User: How does a small helical binder grip a surface where exposed aromatic rings and loop backbone lie among charged side chains? That is the problem posed by this site on MsrB, a peptide methionine sulfoxide reductase from Pseudomonadota.

Target sequence: MTLPSKDELRARLTPEQFRVTQKAGTEKPFNNAYNDCKEPGVYHCVCCDEPLYDAAHKFDSGTGWPSYFQPITATSVREKADRSLFMRARTEILCARCDAHLGHVFDDGPAPTGKRYCMNSASMVLKPADD

Starting 67-residue minibinder: EETAREIARRVFNRNMDHLVSSFFERLEEAREKYRRGGISEAEFKRALARLRREYARQDRRIERLLQ

In silico complex, binder last:
């Protein structure tokens, strides 16, 4: 399956999904689709449908954004240094397949990984578990 | 010529981006202090509650720019 073009994404994605994934925007905390979501299933990249996070790895971080202690596989996401001249250095998380911006990862997460993958709901689509 | 609606949306977008970024930074600071043992769990929970309340107040103020 080929990767979607930017024109295809602009036509298919909402403005918010496009802003987050293609322009590295950050959605509002608390009022987003998955912050409070507890449904089982797999979160997929909204752009290329790559599986990213298993709901079983989701935890309540209190931050206002959906949080996971690990990606679904070690290669599902890619880390990139986020260069800011006047802000705290951060590690950006991208979809490993299509480089869509997903969010950031921090070292203040729970066991077993100690990691908190802080994701934008607008970058993902939850595919519910089969019955 | 930029319309009043376009100006309001641009101001809204800038203010909202600033609010979200500021919240994100303050949250990182509070979590780091707690992780390093610089504040107690009780102090940390109070800090989070203050940050959330301040965020909610500013969010309502900014949202009114589009009403």
């Amino acid at each position: 399956m080929t990767l979607p073009s930017k024109d295809e994404l602009r036509a298919r994605l909402t403005p918010e999904q496009f802003r987050v994934t293609q322009k590295a925007g950050t959605e509002k905390p608390f009022n987003n689709a998955y912050n409070d979501c507890k449904e089982p299933g797999v979160y997929h990249c909204v752009c290329c449908d790559e599986p990213l996070y298993d709901a079983a790895h989701k935890f309540d971080s209190g931050t206002g954004w959906p949080s996971y202690f690990q990606p679904i596989t070690a290669t599902s996401v890619r880390e990139k240094a986020d260069r800011s001249l006047f802000m705290r250095a951060r590690t950006e998380i991208l979809c490993a397949r299509c480089d869509a911006h997903l969010g950031h990862v921090f070292d203040d997460g729970p066991a077993p990984t100690g990691k908190r993958y802080c994701m934008n709901s607008a970058s993902m689509v939850l595919k519910p578990a089969d019955d | 010529e930029e319309t009043a609606r376009e100006i309001a949306r641009r101001v809204f977008n800038r203010n909202m981006d600033h609010l979200v970024s500021s919240f994100f930074e303050r949250l990182e600071e509070a979590r780091e202090k707690y992780r390093r043992g610089g504040i107690s769990e009780a102090e940390f929970k109070r800090a989070l509650a203050r940050l959330r309340r301040e965020y909610a107040r500013q969010d309502r103020r900014i949202e009114r720019l589009l009403q």

Expert: It has to cover the greasy parts while finding partners for the polar groups it buries. Here the binder's first helix runs across the target's W65 and F106, and its second passes the target loop bearing K28, P29 and F30. Every structure and outcome here reflects a prediction model's view of the interface, not a laboratory measurement. Each variant is compared with its parent, the best design so far, and all mutations are in the binder.

User: What happens with E25M, R31M, R52L and Y55D?

Expert: The calculation strongly disfavors this variant and cannot place it reliably. In the parent, binder E25 pairs with target R88 and R90, and binder R31 with target D108. Methionine can form no such salt bridges, but the second helix also changes, so the cause is unresolved.

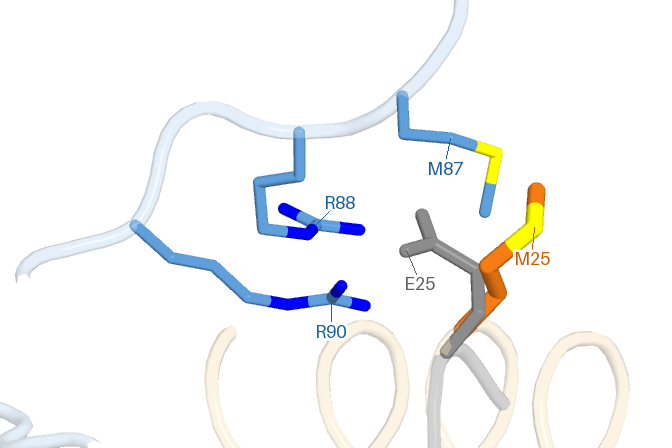
E25M is shown near target M87, R88 and R90, with the variant laid onto the parent's pose, the old side chain gray, the new one orange and target residues blue. Only one of the repeated predictions is pictured each time, with dashes for its possible hydrogen bonds; only those that persist from model to model count as bonds in the text.

User: And F24M, E25H, E28L and R35K?

Expert: Predicted binding is weaker. Binder F24 lies against target W65, R90, H104 and F106, whereas methionine reaches only W65. Replacing the glutamates also removes their salt bridges to target R88 and R90. These losses presumably outweigh a new hydrogen bond from binder K35 to the backbone of target D107.

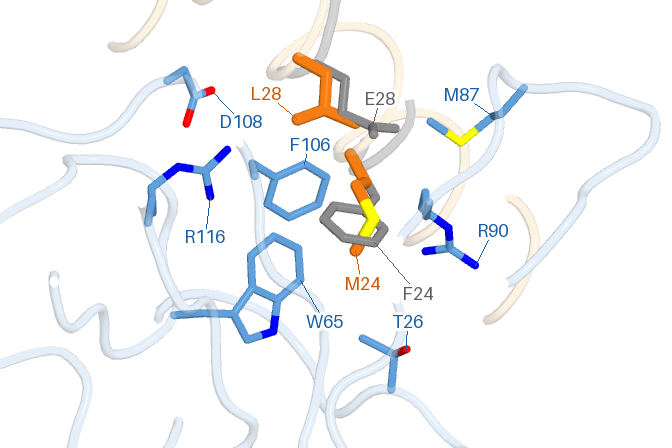
F24M and E28L are shown with target residues including W65, R90 and F106.

User: How about V20M, E25Q, E29D and R52Y?

Expert: Predicted affinity decreases sharply, and the binding arrangement becomes uncertain. In the parent, binder V20 nestles against target T26 and P29, while binder E25 and E29 pair with target R88. Crowding by methionine or the loss of a charge could matter, but neither is tested separately.

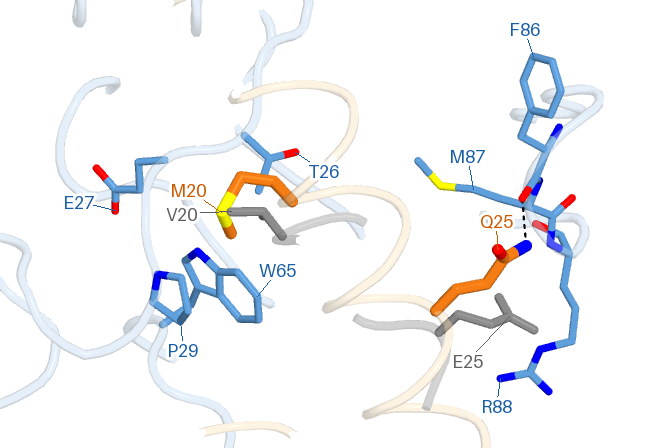
V20M and E25Q are shown with target residues including T26, P29, M87 and R88.

User: What does L27H do alone?

Expert: Its predicted effect is negative. Like leucine, histidine rests on target T63, and it adds a hydrogen bond to the backbone of target G62. Burying a polar ring may cost more than that bond repays.

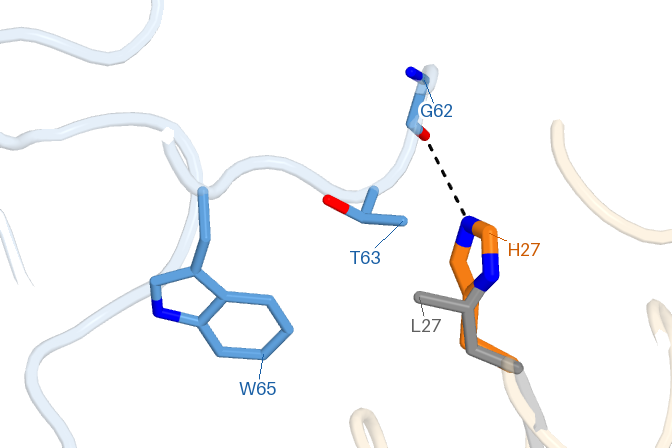
L27H is shown beside target G62, T63 and W65.

User: What about L27F, E28S, E29D and R31G?

Expert: The calculation disfavors them. Binder F27 still meets target T63, and binder D29 still pairs with target R88. However, binder S28 loses the contacts with target R90 and F106. Binder R31 hydrogen-bonds to the backbone of target S61 and D108 and pairs with D108's charge, while glycine only grazes D108. Glycine may also loosen the helix.

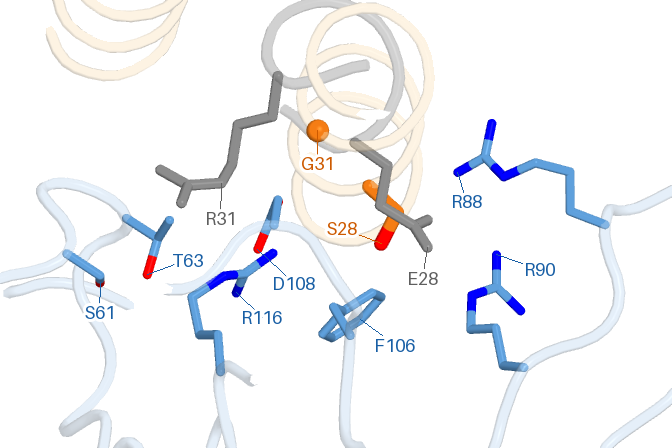
E28S and R31G are shown with target residues including S61, R90, F106 and D108.

User: Next, F23S, R31K, R52I and Y55W?

Expert: These are predicted to be severely damaging, leaving no trustworthy docked structure. Binder F23 covers target P29, F30 and W65, a patch that serine is probably too small and polar to fill. Lysine keeps the charge of binder R31 but offers less hydrogen bonding. Neither explanation is isolated.

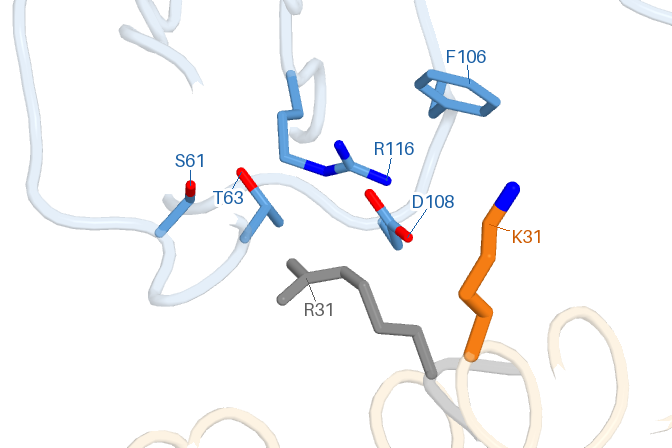
R31K is shown near target S61, D108 and R116, with the variant laid onto the parent's pose.

User: How does L27E fare?

Expert: Predicted affinity decreases. Glutamate keeps the contact with target T63, but binder R31 loses its salt bridge to target D108. The new acid may distract that arginine. Together with the histidine result, this suggests that leucine's nonpolar surface suits the spot.

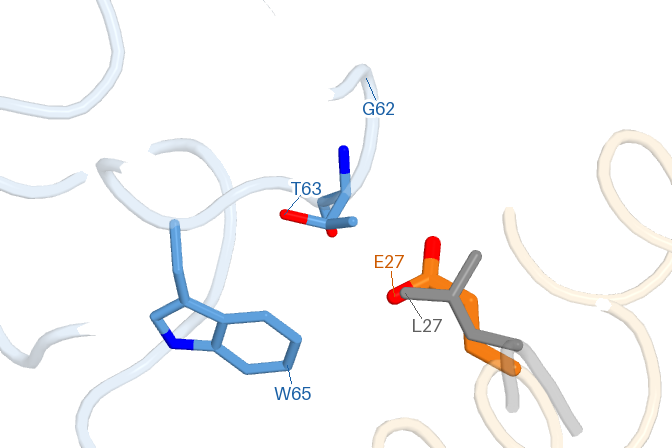
L27E is shown beside target G62, T63 and W65.

User: And E25I, L27M, E32L and E63D?

Expert: Predicted binding is much weaker. Binder I25 still touches target M87 but cannot pair with target R88 and R90, and binder L32 gives up a marginal contact with R88. Binder M27 and D63 keep their partners, target T63 and K28. The lost salt bridges are the most visible change, though not a proven cause.

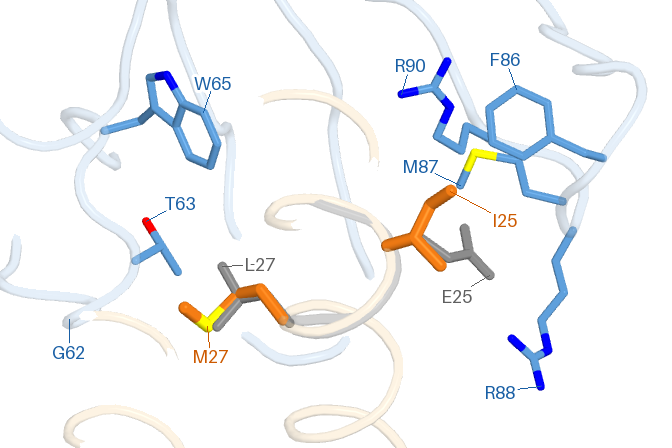
E25I and L27M are shown with target residues including T63, M87, R88 and R90.

User: What is the effect of R52M?

Expert: It is disfavored by the calculation. Both arginine and methionine, on the second helix, lie against target F30, so the contacts do not explain the result. Arginine's positive charge may interact favorably with the aromatic ring.

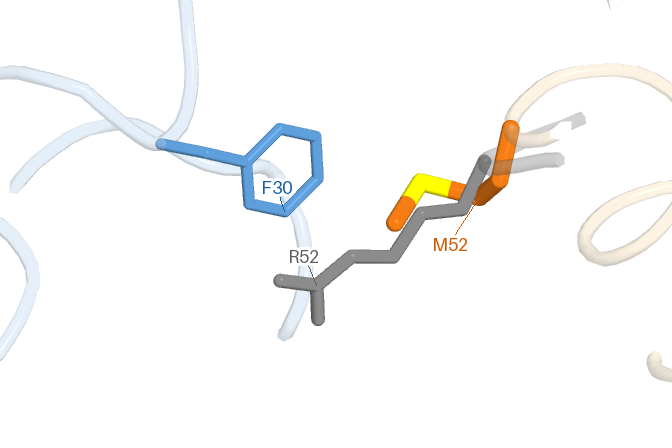
R52M is shown next to target F30.

User: How about E29A, E32Q, Y55F and D59L?

Expert: The predicted effect is strongly negative, and the model no longer settles on a placement. Binder E29 and D59 pair with target R88 and K28, respectively, which alanine and leucine cannot do. Binder Y55, over target P29, also loses its hydroxyl. Their individual costs are unknown.

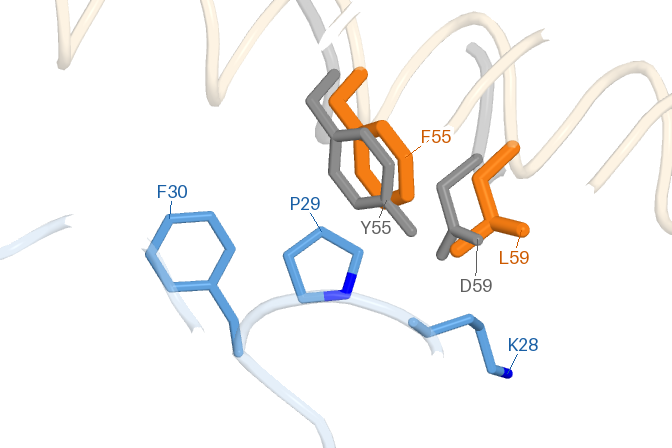
Y55F and D59L are shown with target K28, P29 and F30.

User: What comes of F23R, F24I, E25Q and R35Y?

Expert: The calculation heavily disfavors the combination, with no dependable picture of the complex. Binder F23 and F24 both lean on target W65 in the parent. Exchanging them for a charged chain and a smaller branched one plausibly disrupts that central packing, although the other mutations may contribute.

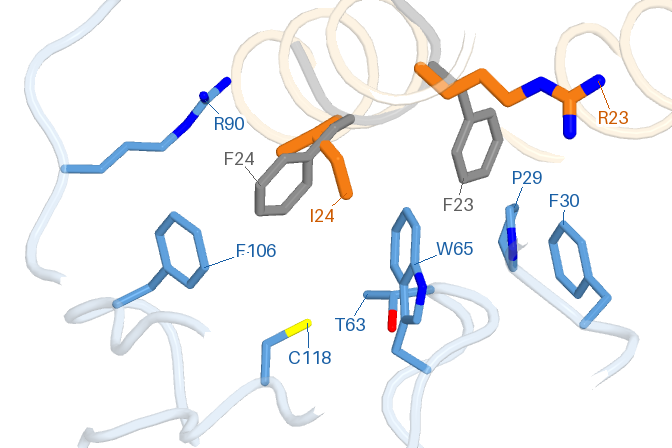
F24I and F23R are shown near target F30, W65 and F106, with the variant laid onto the parent's pose.

User: And M16Y?

Expert: Predicted binding is weaker. Methionine and tyrosine both contact target K28, so no lost partner accounts for it. A flexible chain may simply fit along the lysine better than a rigid ring.

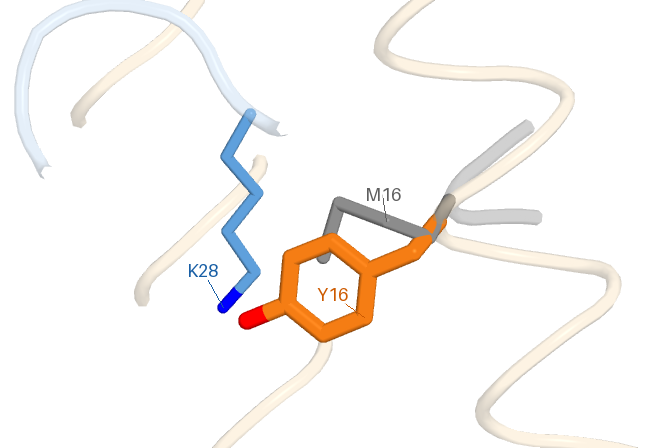
M16Y is shown next to target K28.

User: What about Y55I?

Expert: Predicted affinity decreases steeply. Isoleucine still touches target P29, but binder V20 loses its contact with that proline. Aromatic rings often stack well on proline, and tyrosine may hold this loop against both helices.

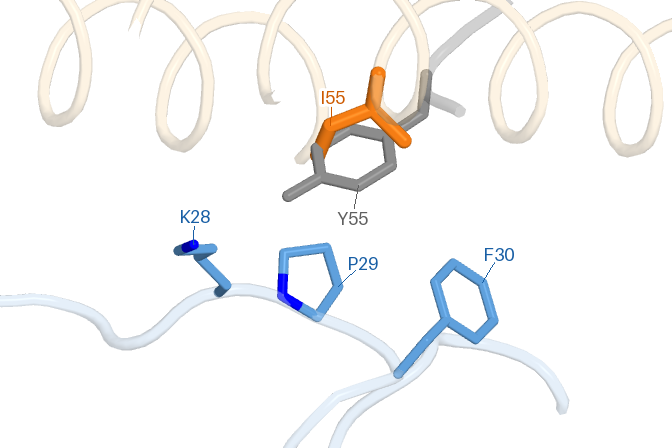
Y55I is shown with target K28, P29 and F30.

User: What does L48Q do?

Expert: It is predicted to be advantageous, and this variant becomes the parent. Leucine at this second-helix position has no lasting target contact, whereas glutamine reaches target G62. Its polar tip may suit the exposed loop backbone, although no specific hydrogen bond appears.

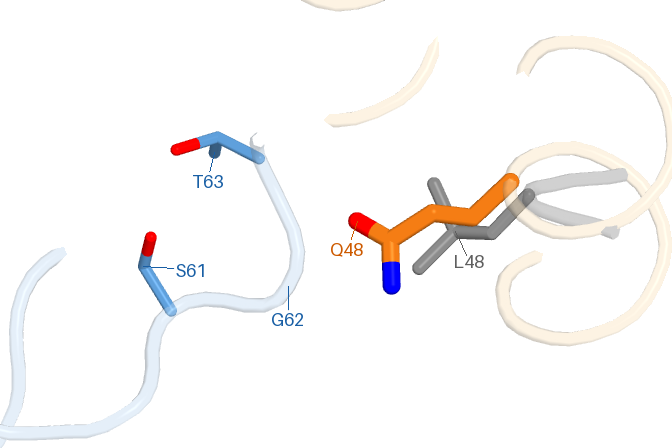
L48Q is shown beside target S61, G62 and T63.

User: How about T3S, A8R, V20I and F23Y?

Expert: Predicted affinity increases, so all four join L48Q in the new parent. Binder Y23 keeps phenylalanine's contacts with target P29, F30 and W65 and adds a hydrogen bond to the backbone of target T63. Binder I20 retains target T26 and K28 but loses P29, while binder S3 and R8 stay off the interface. Adding a bond while preserving the ring is an attractive explanation, but the credit belongs to the set.

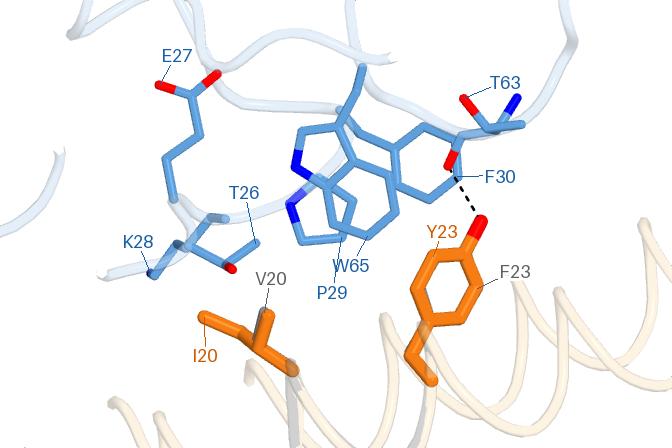
F23Y and V20I are shown with target residues including T26, P29, F30, T63 and W65.

User: And E28D?

Expert: It is predicted to be tolerated, with essentially no change, so the parent keeps glutamate. Binder E28 now pairs with target R88 and R90 and touches target F106. The shorter aspartate keeps only the R88 salt bridge, while binder E32 gains contact with R88, perhaps compensating.

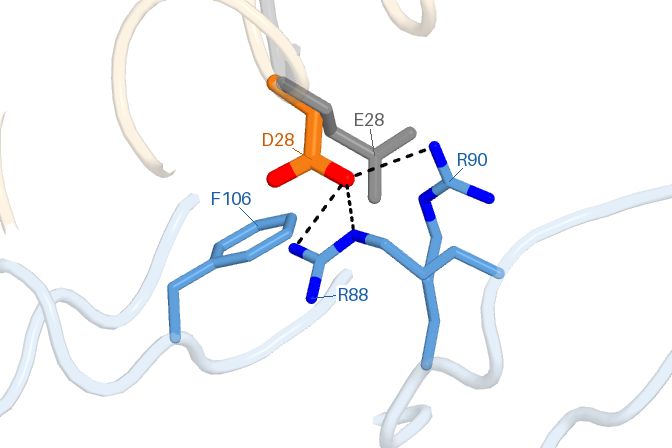
E28D is shown with target R88, R90 and F106.

User: What happens with F24N, E28I, R52I and D59S?

Expert: Predicted binding is far weaker. Binder N24 retains only target W65, and binder I28 touches target F106 without pairing with the arginines. Binder I52 still meets target F30, but binder S59 lets go of target K28, and binder Q48 leaves target G62. The damage probably comes from both helices.

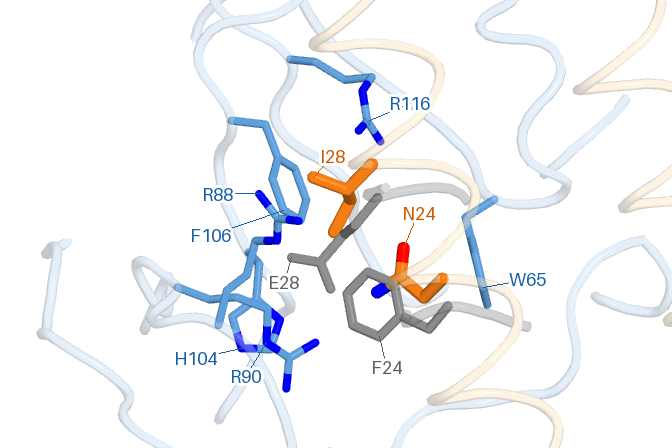
E28I and F24N are shown with target residues including W65, R88, R90 and F106.

User: And I20L, Y23R, L27F and E63L?

Expert: The calculation strongly disfavors this variant, and its position on the target is unclear. Arginine removes binder Y23's ring from target P29, F30 and W65, while leucine cannot preserve binder E63's salt bridge with target K28. Either could matter, as could the altered shapes at binder positions 20 and 27.

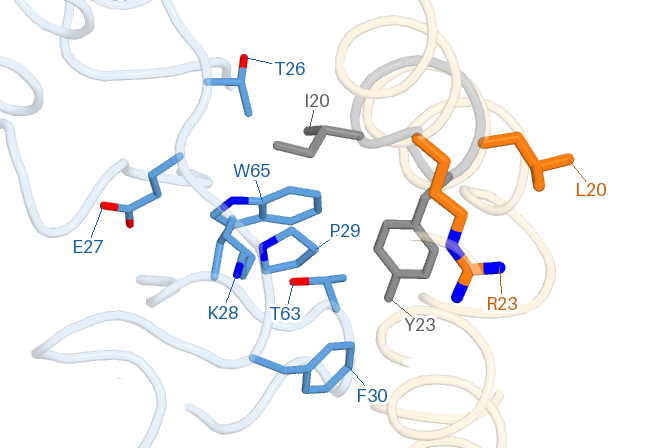
Y23R and I20L are shown with target residues including T26, K28, P29, F30 and W65.

User: Which design comes out best overall?

Expert: The one carrying T3S, A8R, V20I, F23Y and L48Q. Its interface is modelled confidently, and its predicted binding is much stronger than the starting design's.

Final sequence: EESAREIRRRVFNRNMDHLISSYFERLEEAREKYRRGGISEAEFKRAQARLRREYARQDRRIERLLQ

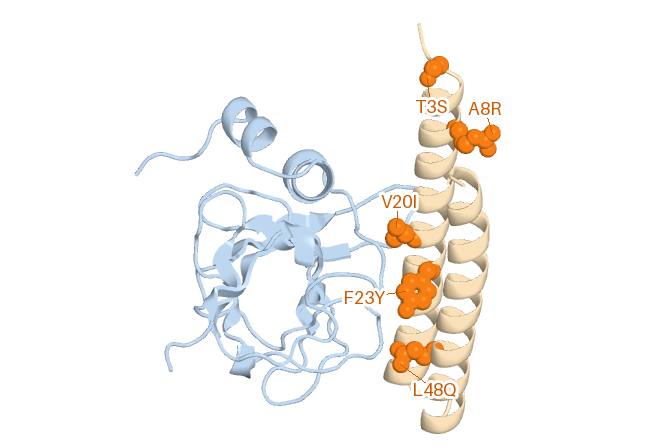
The final complex is shown with the target pale blue, the binder pale orange and the side chains that differ from the start as orange spheres.

User: So what does this target want from a binder?

Expert: The predictions favor an aromatic center: binder Y23 over target P29, F30 and W65, with its hydroxyl near the T63 backbone, and binder F24 against target W65, R90, H104 and F106. That evidence comes from combined mutations. Single mutations support leucine at binder position 27, methionine at 16, arginine at 52, tyrosine at 55 and glutamine at 48.

Around this center, the favored design has binder I20 against target T26 and K28, and it matches charges. An acid at binder position 28, glutamate or aspartate, faces target R88. Binder R31 pairs with target D108, and binder D59 and E63 pair with target K28. The starting salt bridges from binder D17, E25 and E29 do not appear in the final model, so their importance is less certain.

The predictions argue against removing the interface's aromatic rings, putting histidine or glutamate at binder position 27, or stripping away charged partners. They also caution against counting on a new hydrogen bond alone: the favored design gains one while keeping the packing around it.